# Reshaping a nanobody against a Flavobacterium response regulator

The starting design is a nanobody that sits against a largely helical face of its target, a response regulator from Flavobacterium. Every structure and binding effect described here is inferred by computation, not observed in an experiment.

Target sequence: MSNKRTCFLIDDDEDDREIFSLALGSADNCCSCITVKNGLEALNFINENPDFLPDFIFIDLNMPYMTGKECLEAIKQIPRFANVPAIIYTTSSYTRDAEDARELGAAHFLVKPSSIGALTSALTLILAGTPAVYYLNTATV

Starting nanobody: QVQLVESGGGLVQAGGSLRLSCAASGFIGNSLLLAWYRQAPGKEREWVAAILVKSDSLKYADSVKGRFTISRDNAKNTVYLQMNSLKPEDTAVYYCYVLKGNQYWGQGTQVTVSA

Structure prediction before any mutation:
Amino acid sequence: MSNKRTCFLIDDDEDDREIFSLALGSADNCCSCITVKNGLEALNFINENPDFLPDFIFIDLNMPYMTGKECLEAIKQIPRFANVPAIIYTTSSYTRDAEDARELGAAHFLVKPSSIGALTSALTLILAGTPAVYYLNTATV
Amino acid sequence: QVQLVESGGGLVQAGGSLRLSCAASGFIGNSLLLAWYRQAPGKEREWVAAILVKSDSLKYADSVKGRFTISRDNAKNTVYLQMNSLKPEDTAVYYCYVLKGNQYWGQGTQVTVSA
């Protein structure tokens, strides 16, 4: 049985979820994506699927009901998820948000690229385990 | 390890009220998240109301905002859901949820709202 990897995307924007799935398929055609639209639905999905353990988690910071930082903290309290790399995937480039997420256990901070090609390139690097750095693109001045 | 037991469900006419209780077997005052979810027949489970404990912030799904109130009593290790102005669309099994170092769910209590 092949080791198919899974990404878990938590993002309230339907277009961003679709673009992410397309870019992921281009970056690694053996990687699947499970998407949910907020942190409370993420927690329910985790409970309804007790064998679910993704290889990567991607969290948008700007979501209704539960901010991405609150969602990150909540997911990291679940023991089987404690060591899963969590990537902040957001339109926000504010350094305070990025540092807060790092303190909460995020592995990387990625400002949503403007093109699917740039997103595909970023996902390729993340899936390979290559980035040693937290910031995957430069915060805007 | 926390065990959760819901009570207070039942049959009620539209426009009526119910108060759900969720008794926890251990201290919940240091939880990260306290919530109520519901599952209607043939539908996926959906969140209804939540307490983000660290910020003491109350959140409600749009479908219940203004009608339902989540609360807690840390001394009794109990979470409540006050449900007012009930509608037939609120008919569901209601589940208590606690996030405290892990996820904990209750067994559920049935709420049925007749027209």

Residues are numbered sequentially along each chain, not by an antibody numbering scheme.

The nanobody uses both its framework and its three binding loops, the CDRs. Framework residues Tyr37, Arg45, Trp47 and Trp105 meet the target's Leu40, Asn44, Asn47, Glu48 and Tyr65. CDR1 lies against the target's Leu40, Met66 and the helix carrying Glu73, Ala74 and Gln77. CDR2 reaches Leu40, Tyr65 and Glu73, while CDR3 spans Leu43, Ala74 and Gln77 through Pro79.

Each variant makes one or two replacements in the nanobody and is compared with the working design, the best one so far.

## 1. Lys54Arg

Does Lys54Arg sacrifice predicted binding strength?

Prediction: No, strength is about the same. Lys54 in CDR2 forms a salt bridge with the target's Glu73. Arginine keeps that bridge and adds some packing against the same glutamate. Either positive side chain appears to serve, and the working design keeps lysine.

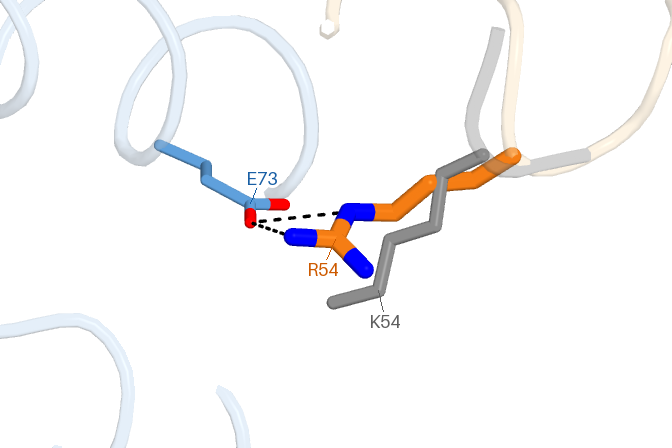
Lys54Arg beside the target's Glu73, with the old side chain in gray, the new one in orange and target residues in blue. Throughout, dashed lines are the polar contacts of just the one model drawn; a bond that most other predictions lack is treated as absent in the text.

## 2. Leu32Ser and Gly101Tyr

How is modelled binding affected by Leu32Ser with Gly101Tyr?

Prediction: Very negatively. Leu32 in CDR1 rests on the target's Glu73, Ala74 and Gln77, and the backbone of Gly101 in CDR3 hydrogen-bonds to that same Gln77. The variant has no reliable docked position. Serine may cover too little of the helix, or tyrosine may crowd the loop, but the two effects cannot be separated. Neither replacement is kept.

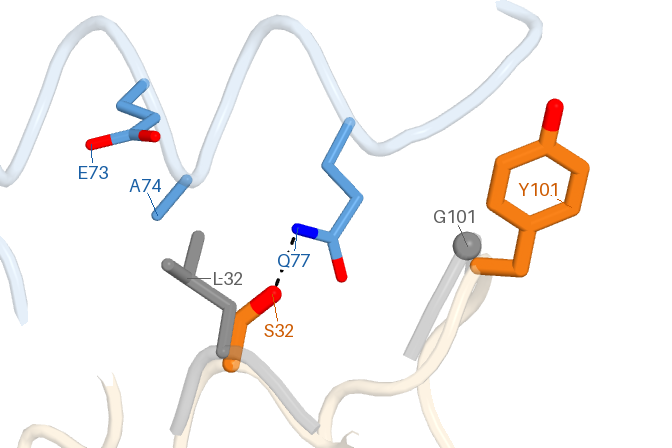
Leu32Ser and Gly101Tyr with the target's Glu73, Ala74 and Gln77.

## 3. Tyr97His and Leu99Trp

With Tyr97His and Leu99Trp, would you expect a stronger or weaker binder?

Prediction: Much weaker. These CDR3 residues cover nonpolar spots on the target, Tyr97 on Leu43 and Leu99 on Ala74. After the change, the complex cannot be modelled with confidence. Histidine is smaller and more polar than tyrosine, and tryptophan is far bulkier than leucine, so either could spoil the fit. Both are dropped.

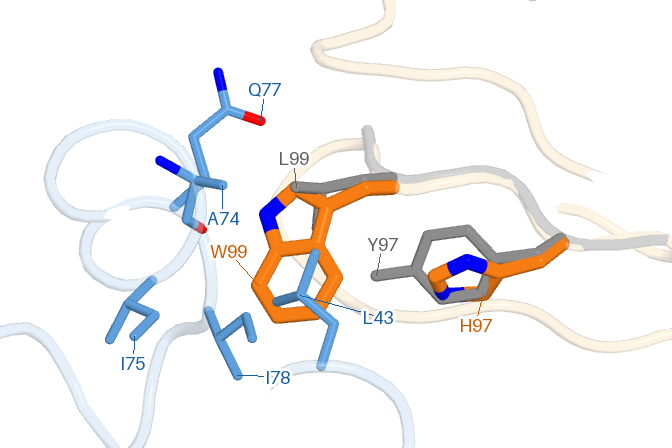
Tyr97His and Leu99Trp, overlaid on the earlier design's pose, near the target's Leu43, Ala74 and Ile78.

## 4. Leu52Asp and Leu99Met

Do Leu52Asp and Leu99Met cost any predicted strength?

Prediction: Yes, strength is lost. Leu52 in CDR2 only grazes the target's Tyr65, Met66 and Glu70, while Leu99 sits on the target's Ala74. The variant's placement is uncertain. Aspartate would bring a negative charge close to Glu70 and two largely nonpolar side chains, a plausible mismatch, though the more flexible methionine could also contribute. Both leucines stay.

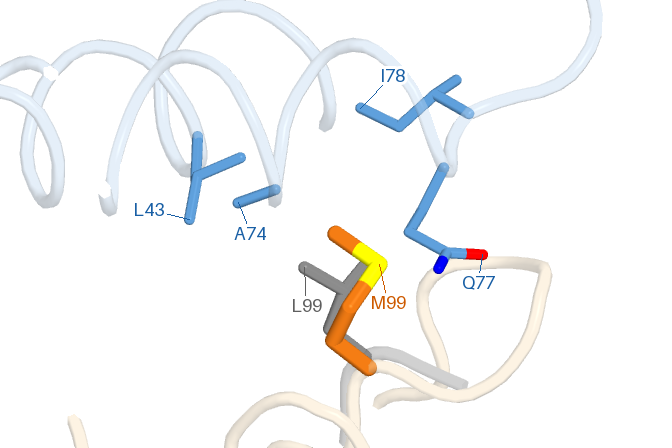
Leu99Met among the target's Leu43, Ala74, Gln77 and Ile78.

## 5. Leu52Phe and Lys100Gln

What do Leu52Phe and Lys100Gln do to computed binding?

Prediction: They improve it greatly. Where Leu52 hardly reached the target, phenylalanine packs against Met66 and Glu70. Position 100 in CDR3 only brushes the target's Gln77, before and after. The gain comes even though the nanobody's Leu33 loses its packing on Leu40 and Met66, and its Ala50 loses Leu40.

A broad ring filling underused space is the likelier explanation, although neither replacement is tested alone. Both enter the working design.

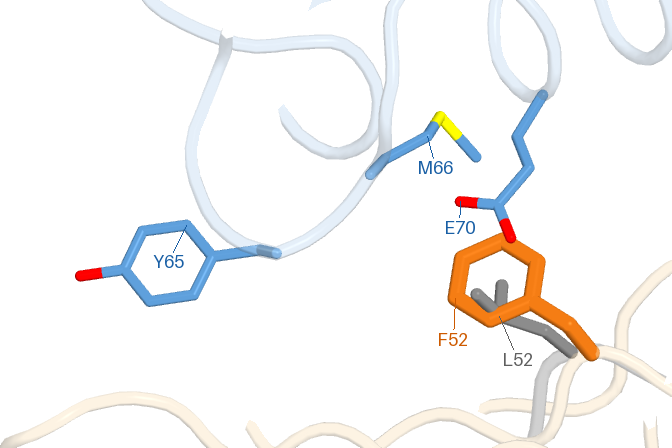
Leu52Phe against the target's Tyr65, Met66 and Glu70.

## 6. Leu33Val and Phe52His

If Leu33Val and Phe52His are made, is the modelled binder stronger or weaker?

Prediction: Far weaker. Leu33 in CDR1 now lies at the fringe of the target's Leu40, Leu43 and Met66, with Phe52 on Met66 and Glu70. No dependable binding arrangement emerges for the variant. Histidine keeps a ring but is more polar, and valine is shorter than leucine, so together they may leave this greasy patch poorly covered. The working design is unchanged.

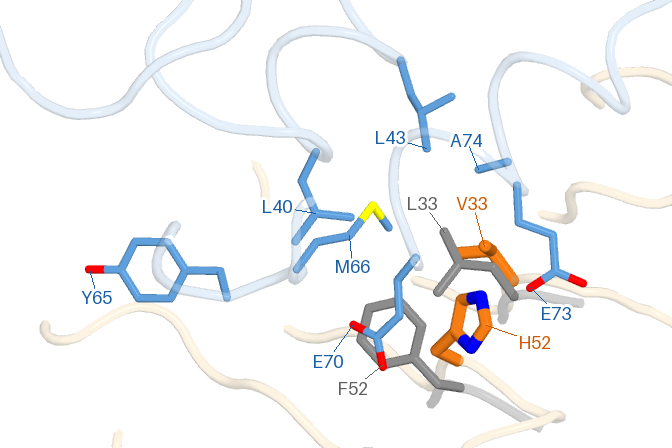
Leu33Val and Phe52His near the target's Leu40, Leu43, Tyr65, Met66 and Glu70.

## 7. Leu32Lys and Asn102Gly

Is predicted strength sacrificed by Leu32Lys and Asn102Gly?

Prediction: Yes, it falls. Lys32 forms a salt bridge with the target's Glu73 and still touches Gln77, but gives up leucine's contact with Ala74. Meanwhile, the nanobody's Lys54 loses its own bridge to Glu73. In CDR3, Gly102 trades asparagine's packing on the target's Pro79 for a backbone-to-backbone hydrogen bond with Gln77, which the nanobody's Leu99 now also touches.

The new salt bridge seems merely to displace an existing one, while useful packing is lost. The pair is set aside.

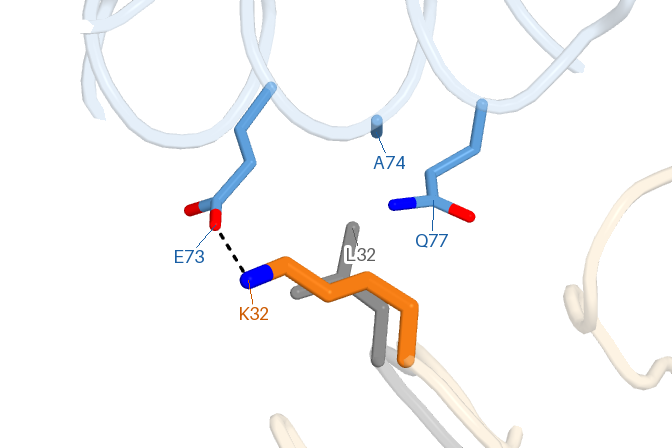
Leu32Lys beside the target's Glu73, Ala74 and Gln77.

## 8. Leu33Tyr and Tyr97Trp

How does modelled binding respond to Leu33Tyr and Tyr97Trp?

Prediction: Very negatively. Leu33 skims the target's Leu40, Leu43 and Met66, and Tyr97 leans on Leu43. With both enlarged, the nanobody has no convincing position on the target. Two bigger side chains near the same leucine may overcrowd the interface, though one alone could be responsible. Neither is carried forward.

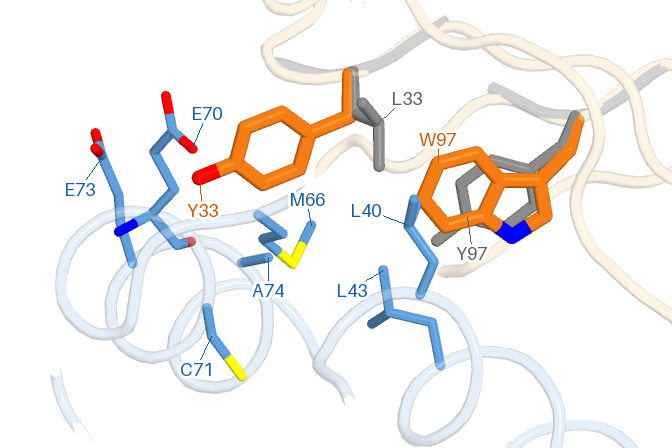
Leu33Tyr and Tyr97Trp, overlaid on the earlier design's pose, near the target's Leu40, Leu43, Met66 and Ala74.

## 9. Leu33Ile and Asn102Asp

Would you expect Leu33Ile with Asn102Asp to give a stronger or weaker binder?

Prediction: Stronger. Position 33 remains in light contact with the target, now skimming Leu43, Met66 and Ala74 instead of Leu40, Leu43 and Met66. Asp102 rests on the target's Pro79 just as asparagine did. One replacement shifts a branch point and the other adds a negative charge, but the contacts do not explain the gain. Both join the working design.

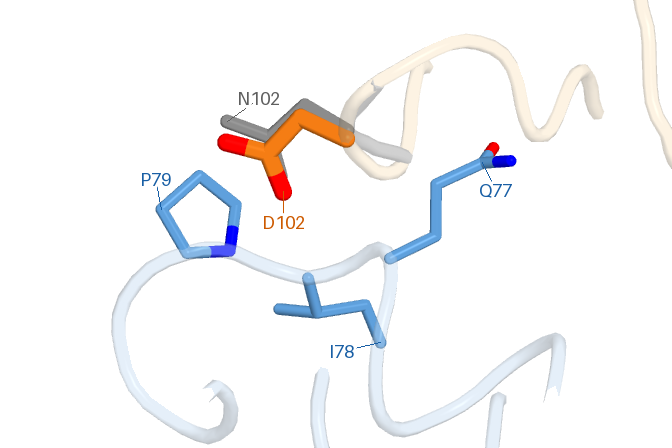
Asn102Asp next to the target's Gln77, Ile78 and Pro79.

## 10. Lys59Val

Does Lys59Val give up predicted binding strength?

Prediction: No, strength improves. Lys59 in CDR2 packs against the target's Tyr65, and valine does too. A compact nonpolar side chain may cover that ring without the cost of restraining a long, charged one. Elsewhere, the nanobody's Arg45 gains a hydrogen bond to the target's Asn44. Val59 is carried forward.

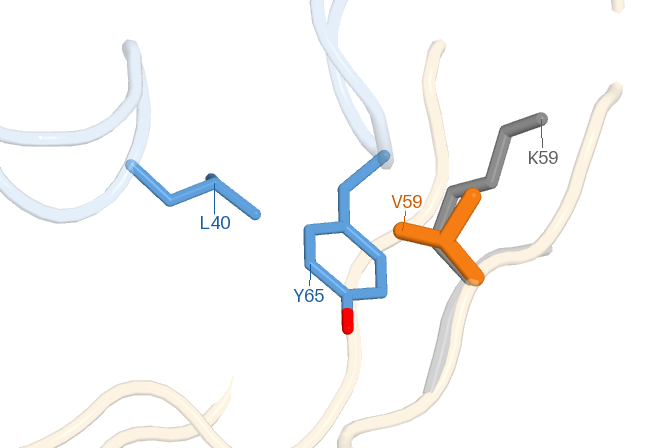
Lys59Val with the target's Leu40 and Tyr65.

## 11. Phe52Leu and Ser55Glu

How is computed binding affected by Phe52Leu and Ser55Glu?

Prediction: It suffers badly. In the working design, Phe52 covers the target's Tyr65, Met66 and Glu70, and its CDR2 neighbor Ser55 just reaches Glu70. The variant cannot be placed reliably. Returning to leucine removes the ring, while glutamate could repel Glu70, and either might account for the loss. Phe52 and Ser55 remain.

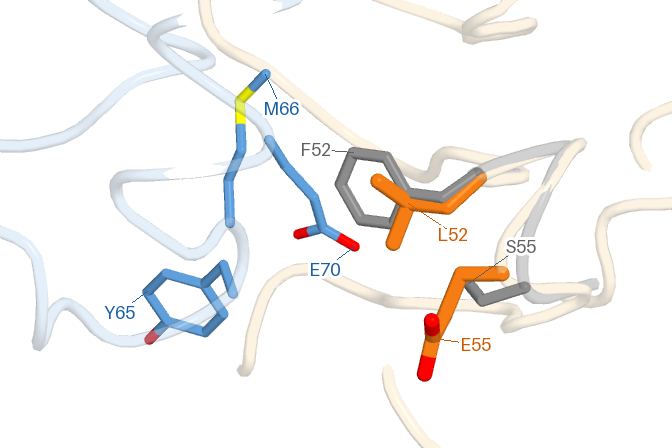
Phe52Leu and Ser55Glu, overlaid on the earlier design's pose, with the target's Tyr65, Met66 and Glu70.

## 12. Gln103Phe

If Gln103Phe is made, would you call the predicted binder stronger or weaker?

Prediction: Much weaker. Gln103 in CDR3 hydrogen-bonds to the backbone of the target's Leu43 and packs against Leu43 and Ile78. Phenylalanine keeps Ile78 and picks up Asn47, but loses both links to Leu43. The nanobody's Tyr97 also shifts from Leu43 to Asn47, and its Arg45 loses packing and a hydrogen bond with the target's Asn44.

The rigid ring appears to disturb a whole cluster of contacts that slimmer glutamine accommodates. Gln103 stays.

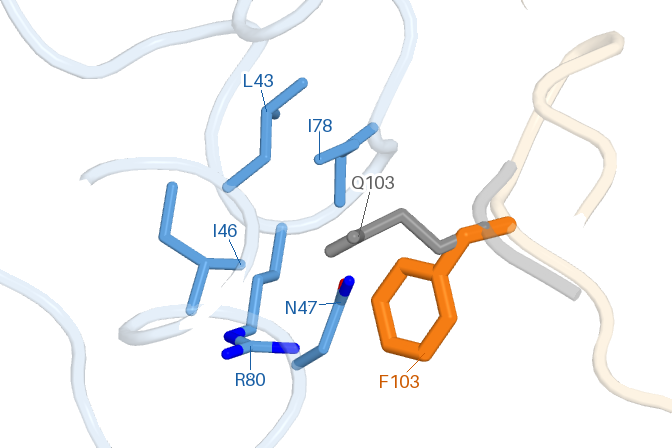
Gln103Phe among the target's Leu43, Ile46, Asn47 and Ile78.

## 13. Tyr97Ile

Does Tyr97Ile sacrifice modelled strength?

Prediction: Yes, a great deal. Tyr97 lies against the target's Leu43, and with isoleucine there is no trustworthy model of the complex. Nonpolar character alone is apparently not enough, perhaps because a short, branched side chain lacks the ring's reach and flat face. The working design retains tyrosine.

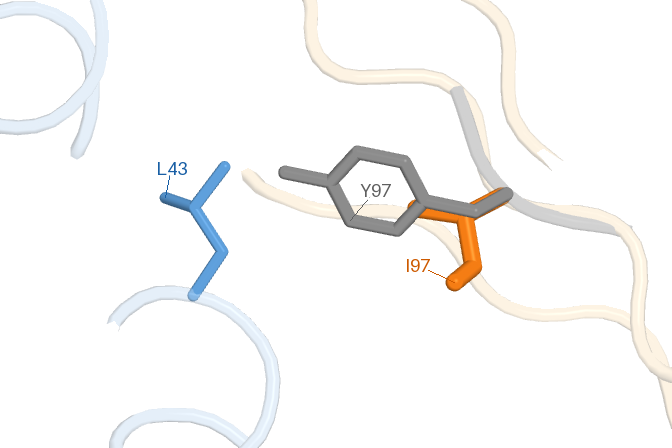
Tyr97Ile, overlaid on the earlier design's pose, beside the target's Leu43.

## 14. Leu32Pro and Phe52Leu

What happens to predicted binding with Leu32Pro and Phe52Leu?

Prediction: It drops sharply. Leu32 covers the target's Glu73, Ala74 and Gln77, and Phe52 covers Tyr65, Met66 and Glu70. The variant finds no well-defined seat. Both replacements shrink a packing side chain, and proline may also distort CDR1, so the loss cannot be assigned to just one. Neither is adopted.

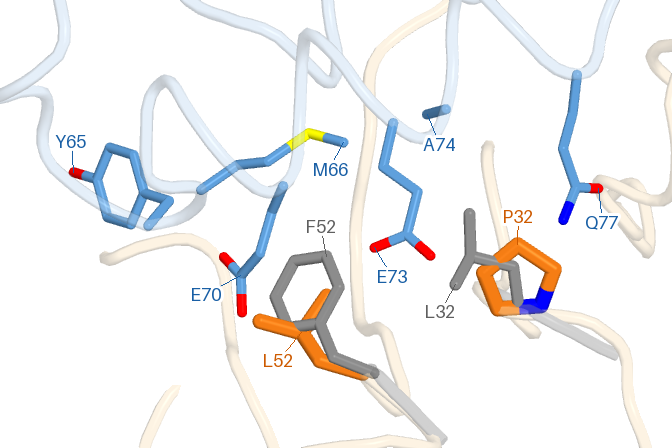
Leu32Pro and Phe52Leu, overlaid on the earlier design's pose, with the target's Tyr65, Met66, Glu70, Glu73, Ala74 and Gln77.

## 15. Ser31Ala and Asp102Asn

With Ser31Ala and Asp102Asn, should we expect a stronger or weaker binder?

Prediction: Neither; it is comparable. Position 31 in CDR1 makes no lasting target contact as serine or alanine, and Asn102 sits on the target's Pro79 as aspartate did. The hydrogen bond from the nanobody's Arg45 to the target's Asn44 disappears without evident cost.

The charge at 102 therefore seems unimportant, which points tentatively to Ile33 as the source of variant 9's gain. The working design stays as it is.

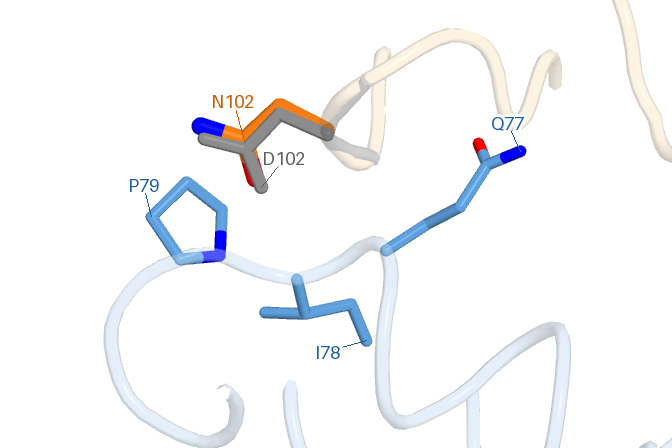
Asp102Asn next to the target's Gln77, Ile78 and Pro79.

## 16. Leu32Gln

Does Leu32Gln cost predicted binding strength?

Prediction: Yes, the loss is large. Leucine's packing on the target's Glu73, Ala74 and Gln77 gives way to an uncertain placement of the whole nanobody. Glutamine is similar in size but has a polar tip, which suggests that this spot needs nonpolar cover over Ala74 and the carbon portions of its neighbors. That reading also fits the serine, lysine and proline variants. Leu32 is retained.

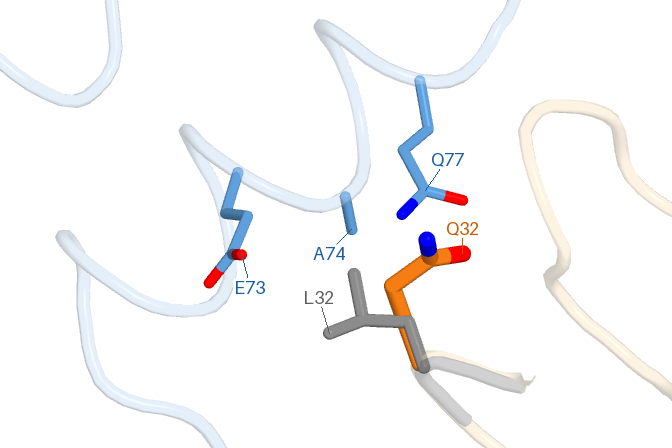
Leu32Gln, overlaid on the earlier design's pose, beside the target's Glu73, Ala74 and Gln77.

## 17. Tyr97Phe

How is modelled binding affected by Tyr97Phe?

Prediction: Hardly at all. Phenylalanine packs on the target's Leu43 as tyrosine does, suggesting that the six-membered ring matters and the hydroxyl is dispensable. The nanobody's Gln103 loses its hydrogen bond to the Leu43 backbone, so that bond alone probably does not explain the drop in variant 12. Tyr97 remains in the working design.

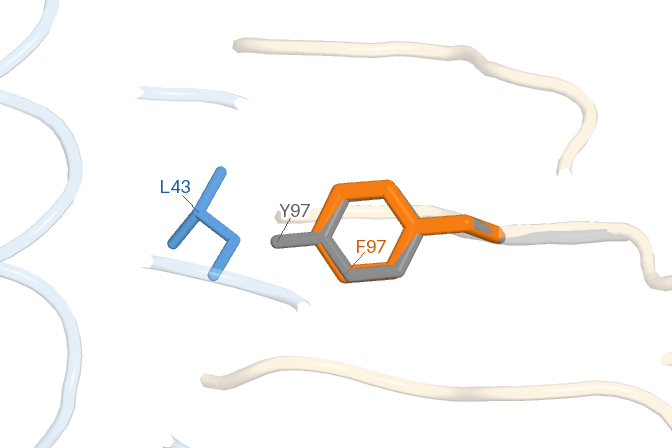
Tyr97Phe against the target's Leu43.

## The resulting design and what this target wants

The best design overall is variant 10, which carries Leu33Ile, Leu52Phe, Lys59Val, Lys100Gln and Asn102Asp. Its interface is modelled confidently, and it is predicted to bind far better than the start.

Final nanobody: QVQLVESGGGLVQAGGSLRLSCAASGFIGNSLILAWYRQAPGKEREWVAAIFVKSDSLVYADSVKGRFTISRDNAKNTVYLQMNSLKPEDTAVYYCYVLQGDQYWGQGTQVTVSA

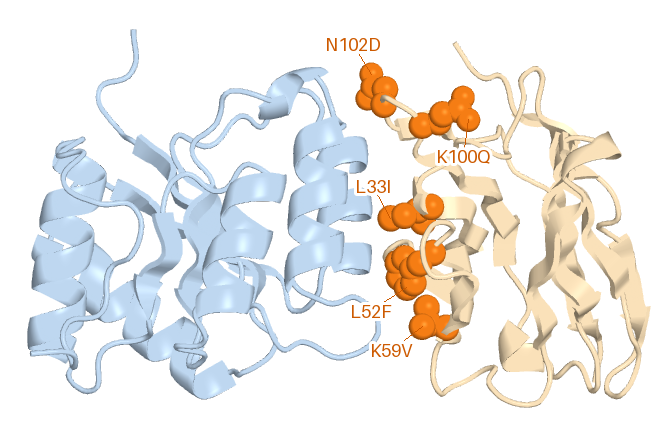
The whole final complex, with the target in pale blue, the nanobody in pale orange and side chains that differ from the start as orange spheres.

The predictions favor well-fitted nonpolar cover. That means leucine at nanobody position 32 over the target's Ala74, phenylalanine at 52 over Tyr65, Met66 and Glu70, valine at 59 on Tyr65, and tyrosine or phenylalanine at 97 on Leu43. Isoleucine at 33 and leucine at 99 are also favored, although the evidence there, as at 52, comes from paired replacements.

Among the nanobody's polar residues, position 54 takes lysine or arginine opposite the target's Glu73, position 102 takes asparagine or aspartate, and 103 favors glutamine over phenylalanine. Framework residues Tyr37, Arg45, Trp47 and Trp105 hold the region around the target's Leu40 and Asn44, but are never varied.

The predictions argue against polar side chains at 32, isoleucine at 97 and a bulky ring at 103. Less certainly, they discourage acidic residues near the target's Glu70 and larger side chains at 33, 97, 99 and 101. Here, a new salt bridge or hydrogen bond is not expected to make up for lost packing.